# Changes to a minibinder against a peptidase A2 domain-containing protein

The target, a peptidase A2 domain-containing protein from Alphaproteobacteria: MRSILFRSGLIGLTFVFSQLAAAADDGDRLDDPVTLGYIENISVGKLGLELKGKLDTGADTSSVDARDVKVYKRGERDHWVKFRLVGKDGRSIRYDQNVRRFVQIKTKTGGTIRRPVIYLPICVGGVRGRAEVNLADREHFDYDFLVGREFLAHRINVDSSQMYAATEPCEQDDDE

The starting 69-residue minibinder: MEDFNVLVRKKKSGSYQILVANFETGNILKLLVKPDGSLEFKAKASSIESLERMIKLAKKEIKKIKKKQ

Predicted structure:
């Protein structure tokens, strides 16, 4: 009696296993979010100013602690804002950006204040894009930048048990 | 005009992930651009016009990727 049954069974299992292993280990997928810590370095702009950031799944949009905030008009309905960001290394960079809108922020005393909202190019853990950011006064927090869901969703999973988990660099943008 | 968030991530493989999304409307385009130029995508749009706008934004990012090559 020839052992045809043993060969057929073994060959079939080997081919199925090999194909499943190759397909399961693609890693290069459409839905492949990066897992980051709840605290990460935020790289801002072309100069790569680094800020300490909190990745906040409870916030819709982002916020950054800014100094010397001055809103002004360039035209009849064209608001702009000058402000300064101070990085972790103490480097201070001045910005002048178009105000997209104003947002109302409730204070501890029950009143409200208005903050200008701008676009800032940022990178977090290798994820680069434009963030919609309101400009906040310094509030004695342990972080300078709060990253909201508009930037996090679909691309970043936040692990509340980790800090500085990023392993992918934020490469400089040198297209200018 | 509808405003979209645009995010880009370069993978170690050389592939790029591009996200175009409006989180208020739920309009979204996810795109994977492979090194050989082939594309994989997934989209949800409330209208053809929103889809066309998301595609235009994604093409802008693809042009930037090609200039770096």
């Amino acid at each position: 009696m020839r052992s045809i049954l043993f060969r057929s069974g073994l060959i079939g299992l080997t081919f199925v296993f090999s194909q499943l292993a190759a397909a399961a280990d693609d890693g290069d997928r459409l839905d492949d979010p990066v897992t980051l810590g709840y605290i990460e370095n935020i790289s801002v702009g072309k100069l790569g100013l680094e800020l300490k950031g909190k990745l906040d799944t409870g916030a819709d949009t982002s916020s950054v602690d800014a100094r010397d905030v001055k809103v002004y008009k360039r035209g009849e309905r064209d608001h702009w804002v000058k402000f300064r960001l101070v990085g972790k290394d103490g480097r201070s960079i001045r910005y002048d950006q178009n105000v997209r809108r104003f947002v109302q922020i409730k204070t501890k005393t029950g009143g409200t204040i208005r903050r200008p909202v701008i676009y800032l190019p940022i990178c977090v853990g290798g994820v680069r894009g434009r963030a919609e950011v309101n400009l906040a006064d310094r509030e004695h927090f342990d972080y300078d930048f709060l990253v909201g869901r508009e930037f996090l969703a679909h691309r970043i999973n936040v692990d509340s048990s980790q800090m500085y988990a990023a392993t992918e660099p934020c490469e400089q943008d040198d297209d200018e | 005009m509808e405003d979209f968030n645009v995010l880009v991530r370069k993978k170690k493989s050389g592939s790029y992930q591009i996200l175009v999304a409006n989180f208020e409307t739920g309009n979204i385009l996810k795109l994977l651009v492979k090194p050989d130029g082939s594309l994989e995508f997934k989209a949800k749009a409330s209208s053809i016009e929103s889809l066309e706008r998301m595609i235009k934004l994604a093409k802008k990012e693809i042009k930037k990727i090609k200039k770096k090559q």

The site combines the target's acidic G27–D32 loop, its V127–R130 strand and its E150–R155 segment. The binder's first strand makes a backbone pairing with target R128, while side chains from its sheet reach the other patches. All structures and binding changes here are computed, not measured.

## Step 1: V8D/R9V/Q17H/K42I

Following V8D/R9V/Q17H/K42I, the binder is predicted to bind far more weakly. No reliable pose emerges. Binder R9 and K42 normally form salt bridges with target E168 and D31, so removing both while adding an acid probably suits this acidic surface poorly.

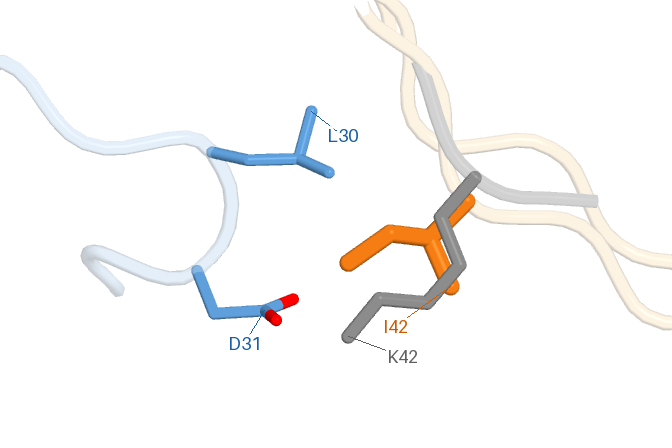
K42I overlaid on the earlier pose near target L30 and D31, with the old side chain gray, the new orange and the target blue. Dashes in these pictures mark polar contacts in a single prediction; the text counts only contacts that most of the models share.

## Step 2: L31R/L32Y/F41A/K68G

For L31R/L32Y/F41A/K68G, predicted affinity declines steeply. The binder cannot be placed with confidence. Its original L32 rests against target R29 and L30, where tyrosine may fit badly. Binder L31 and F41 only graze the target, so replacing them may instead disturb the fold.

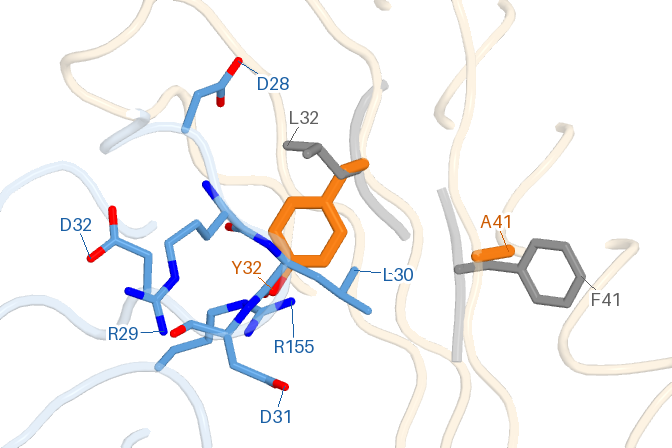
L32Y and F41A overlaid on the earlier pose beside target D28–D32 and R155.

## Step 3: F4V/K11R/L19F/F41Y

The F4V/K11R/L19F/F41Y variant's affinity is estimated to be lower than the working design's. Binder R11 adds a salt bridge to target E168, and F19 keeps leucine's partners. However, binder positions 4 and 18 lose their backbone hydrogen bonds to target R130 and R155, which may outweigh the gain.

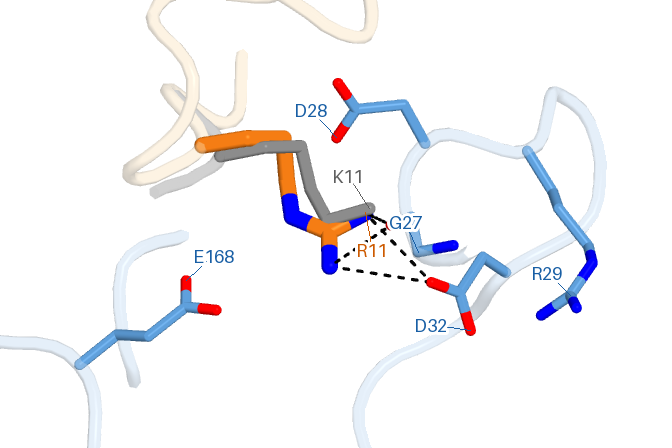
K11R with target G27–R29, D32 and E168.

## Step 4: F23A/F41R

Following F23A/F41R, the binder is expected to bind about as strongly as before, and the pair is not kept. Alanine gives up the ring's contacts with target E150 and A153. New hydrogen bonds from binder N5 and Q17 to target E150 and D32 may compensate.

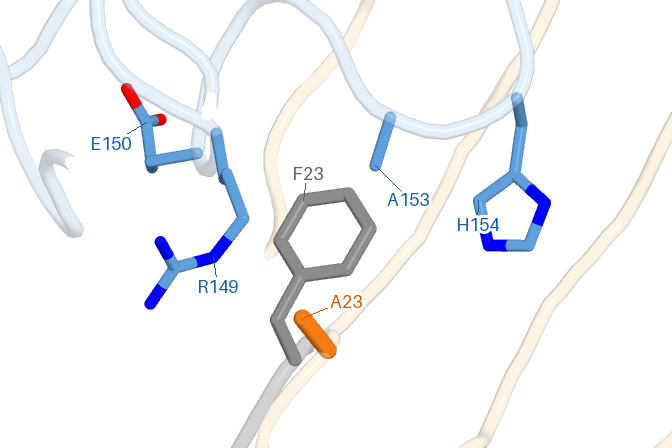
F23A with target R149, E150, A153 and H154.

## Step 5: L7F/K11Y

L7F/K11Y brings a large decline in computed affinity. The pose becomes uncertain. Binder L7 normally sits among target V127, G129, F151 and R155, while binder K11 pairs with target D32. Either crowding at position 7 or the lost charge could be responsible.

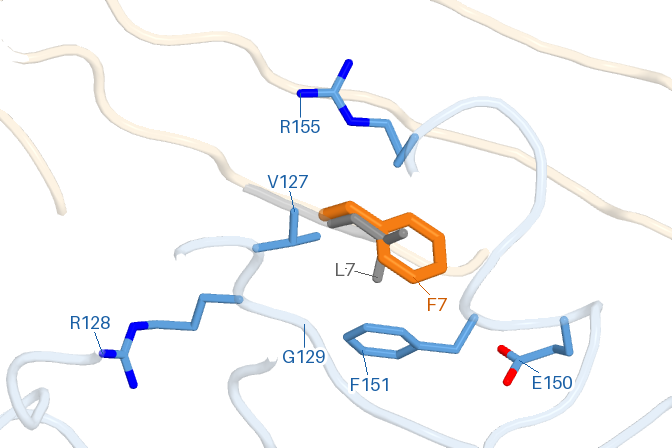
L7F with target V127–G129, E150, F151 and R155.

## Step 6: D3S/Q17R

The estimated affinity of D3S/Q17R is far below the working design's. There is no dependable pose to inspect. Serine cannot reproduce binder D3's salt bridge to target R130, and arginine may not replace Q17's hydrogen bond to the target R29 backbone.

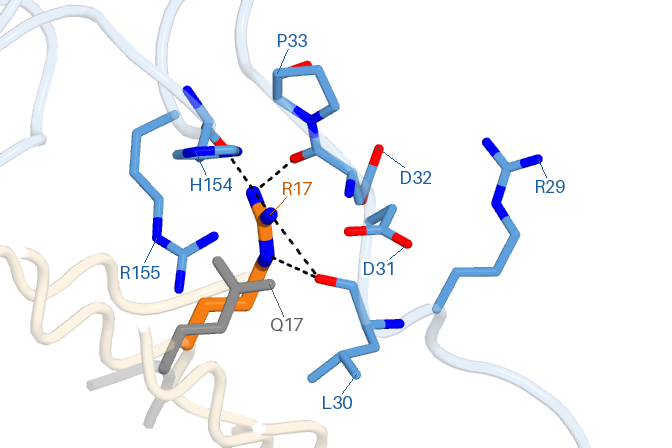
Q17R with target R29–P33, H154 and R155.

## Step 7: V8K/K12P

Following V8K/K12P, the binder is predicted to bind more strongly, and this becomes the working design. Binder K8 keeps valine's backbone pairing with target R128, and P12 brushes target E168 where lysine had no stable contact. The contacts explain little, though proline may stiffen the loop after the first strand.

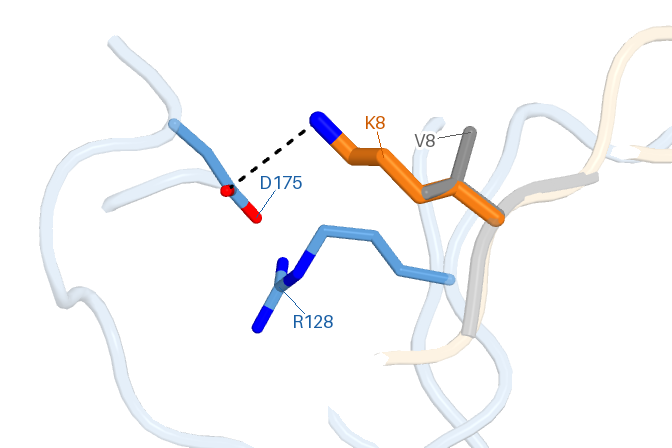
V8K with target R128 and D175.

## Step 8: L7F/E40K

L7F/E40K shows no real departure in predicted affinity and is not carried forward. Binder F7 keeps leucine's partners except target V127. Binder K40 gains a hydrogen bond to the target D28 backbone, while binder Q17 and I18 lose theirs. Phenylalanine thus seems tolerable, which casts suspicion on K11Y in step 5, although the backgrounds differ.

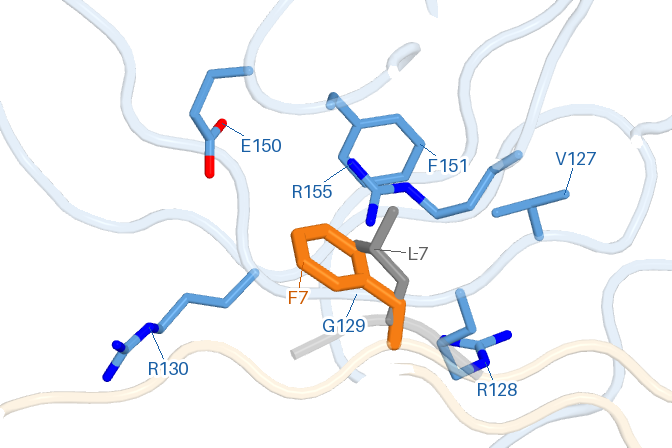
L7F with target V127–R130, E150, F151 and R155.

## Step 9: S15P/L32K/E40P/K68Q

The S15P/L32K/E40P/K68Q variant's affinity is estimated to be much lower than the working design's. No convincing complex forms. The changes remove binder S15's hydroxyl, which bonds to target D28, and the leucine lying against target D28–L30. Both prolines also fall in strands, where they probably disrupt the sheet.

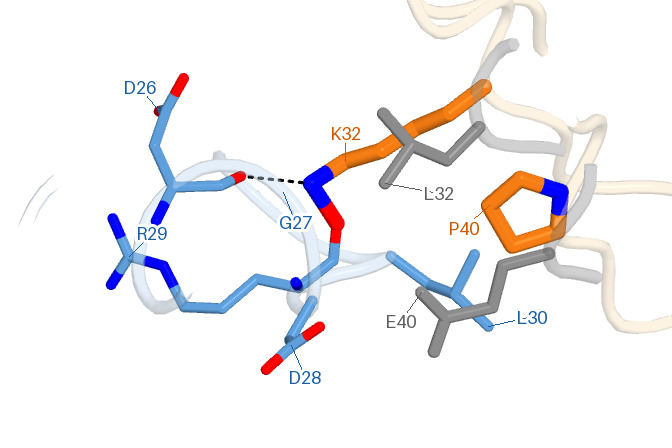
L32K and E40P with target D26–L30.

## Step 10: L7I/E40L

After L7I/E40L, modelled binding is stronger, and both changes join the working design. Binder I7 packs only against target F151, while nearby binder N5 gains hydrogen bonds and packing with target R130. Binder L40, like the glutamate, just grazes target L30. Isoleucine's preference for strands may help, as may removing an acid near the acidic loop.

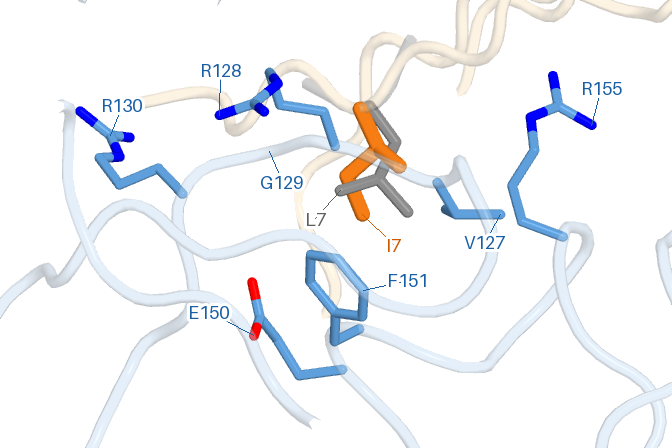
L7I with target V127–R130, E150, F151 and R155.

## Step 11: A21P/T25S/I28N/E52K

A21P/T25S/I28N/E52K improves predicted affinity and becomes the working design. Binder N28 largely gives up isoleucine's packing against target H154, and the other changed positions make no lasting contact before or after. Binder F23 now reaches target D60, but binder F4 and I18 lose backbone hydrogen bonds. The contacts do not readily explain the gain.

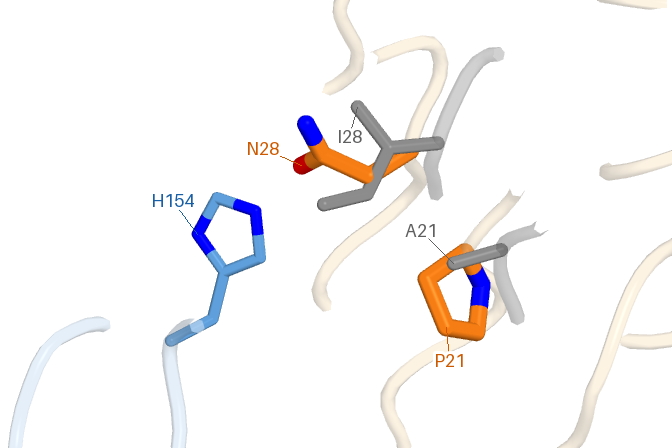
I28N and A21P with target H154.

## Step 12: N5Y/L40Q

Affinity for N5Y/L40Q is estimated to fall far below the working design's. The binder finds no trustworthy placement. Its N5 normally hydrogen-bonds to target R130 and E150, a network that bulky tyrosine is unlikely to reproduce. L40Q alters only a marginal contact but could contribute.

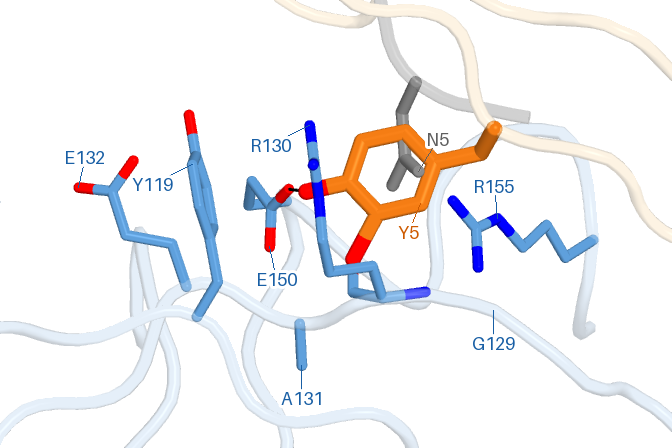
N5Y with target Y119, G129–E132, E150 and R155.

## Step 13: R9P/K30N

Following R9P/K30N, the binder is expected to bind much more weakly. Its position is unresolved. Neither replacement can form the salt bridges from binder R9 to target E168 and binder K30 to target D31. Proline may also distort the strand that pairs with the target.

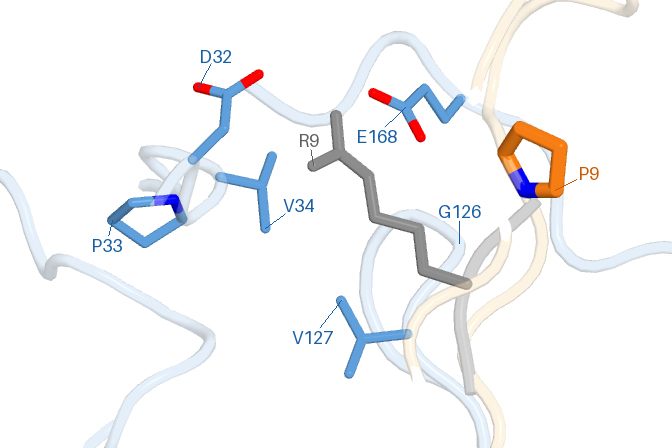
R9P overlaid on the earlier pose near target D32–V34, G126, V127 and E168.

## Step 14: D3A/K8N

For D3A/K8N, computed affinity declines sharply. Alanine loses binder D3's salt bridges to target R100 and R130 and its hydrogen bond to target Y119. Binder N8 keeps the backbone pairing but loses the bridge that K8 now makes to target D173. Lost charge pairing is the likely cause, with each change's share unknown.

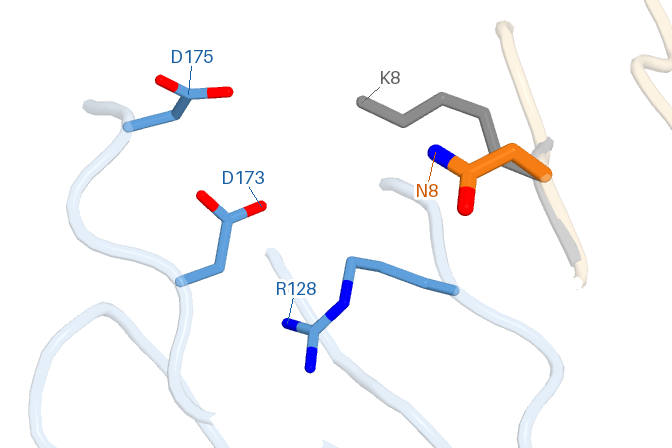
K8N with target R128, D173 and D175.

## Step 15: P12N/F23H

The P12N/F23H variant's estimated affinity is far lower than the working design's. Binder N12 loses proline's packing against target E168, while H23 stays against target R149 and E150 and hydrogen-bonds to target D60. Since F23A is tolerated in step 4, losing proline is the likelier cause, though neither change is tested alone.

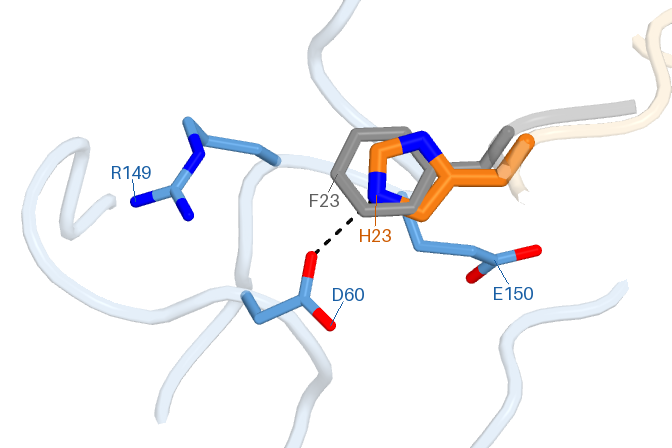
F23H with target D60, R149 and E150.

## Step 16: I7Y/Q17R

With I7Y/Q17R, predicted binding is far weaker. Binder Y7 leaves target F151 for target G129, R130 and R155, and binder R17 bonds to the backbone of target L30 instead of R29 and D32. Binder K8 loses its backbone pairing and N5 part of its hold on target R130, suggesting a displaced first strand.

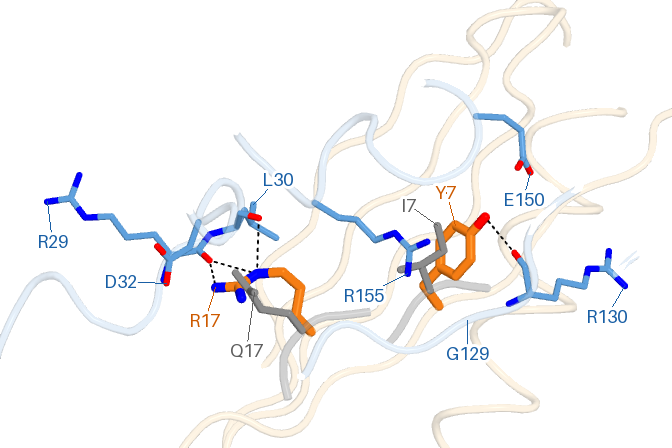
I7Y and Q17R with target R29, L30, D32, G129, R130, E150 and R155.

## The final design and what the target wants

The best design comes from step 11, carries L7I/V8K/K12P/A21P/T25S/I28N/E40L/E52K, and is predicted to bind far more strongly than the start.

Its sequence: MEDFNVIKRKKPSGSYQILVPNFESGNNLKLLVKPDGSLLFKAKASSIESLKRMIKLAKKEIKKIKKKQ

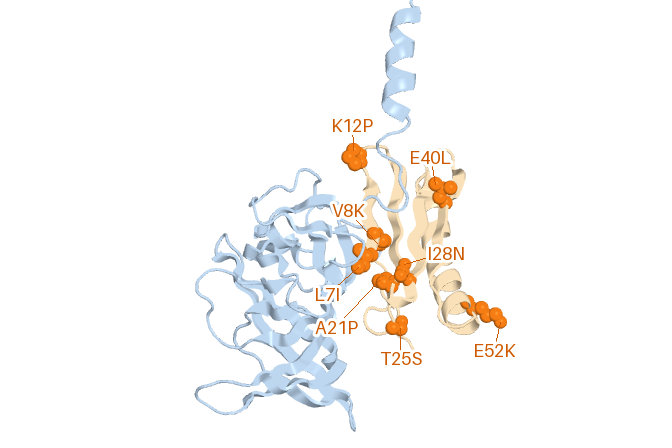
The final complex, with the target pale blue, the binder pale orange and changed side chains as orange spheres.

The predictions favor a first strand paired with target R128 and surrounded by complementary charges. That means an acid at binder position 3 for target R100 and R130, and bases at 8, 9, 11, 30 and 42 for target D173, E168 and the acidic loop.

They also favor isoleucine at binder position 7 against target F151, proline at 12, leucine at 19 against target H154 and R155, and leucine at 32 against target D28–L30. Binder N5, S13, S15 and Q17 supply hydrogen bonds from neutral polar side chains, while the ring at 23 appears dispensable in at least one background.

The predictions disfavor removing salt bridges, placing tyrosine at 5, 7 or 11 or arginine at 17, and putting proline at strand positions 9, 15 or 40, although it is accepted at 21. Every step combines changes, so these preferences for single positions remain inferences.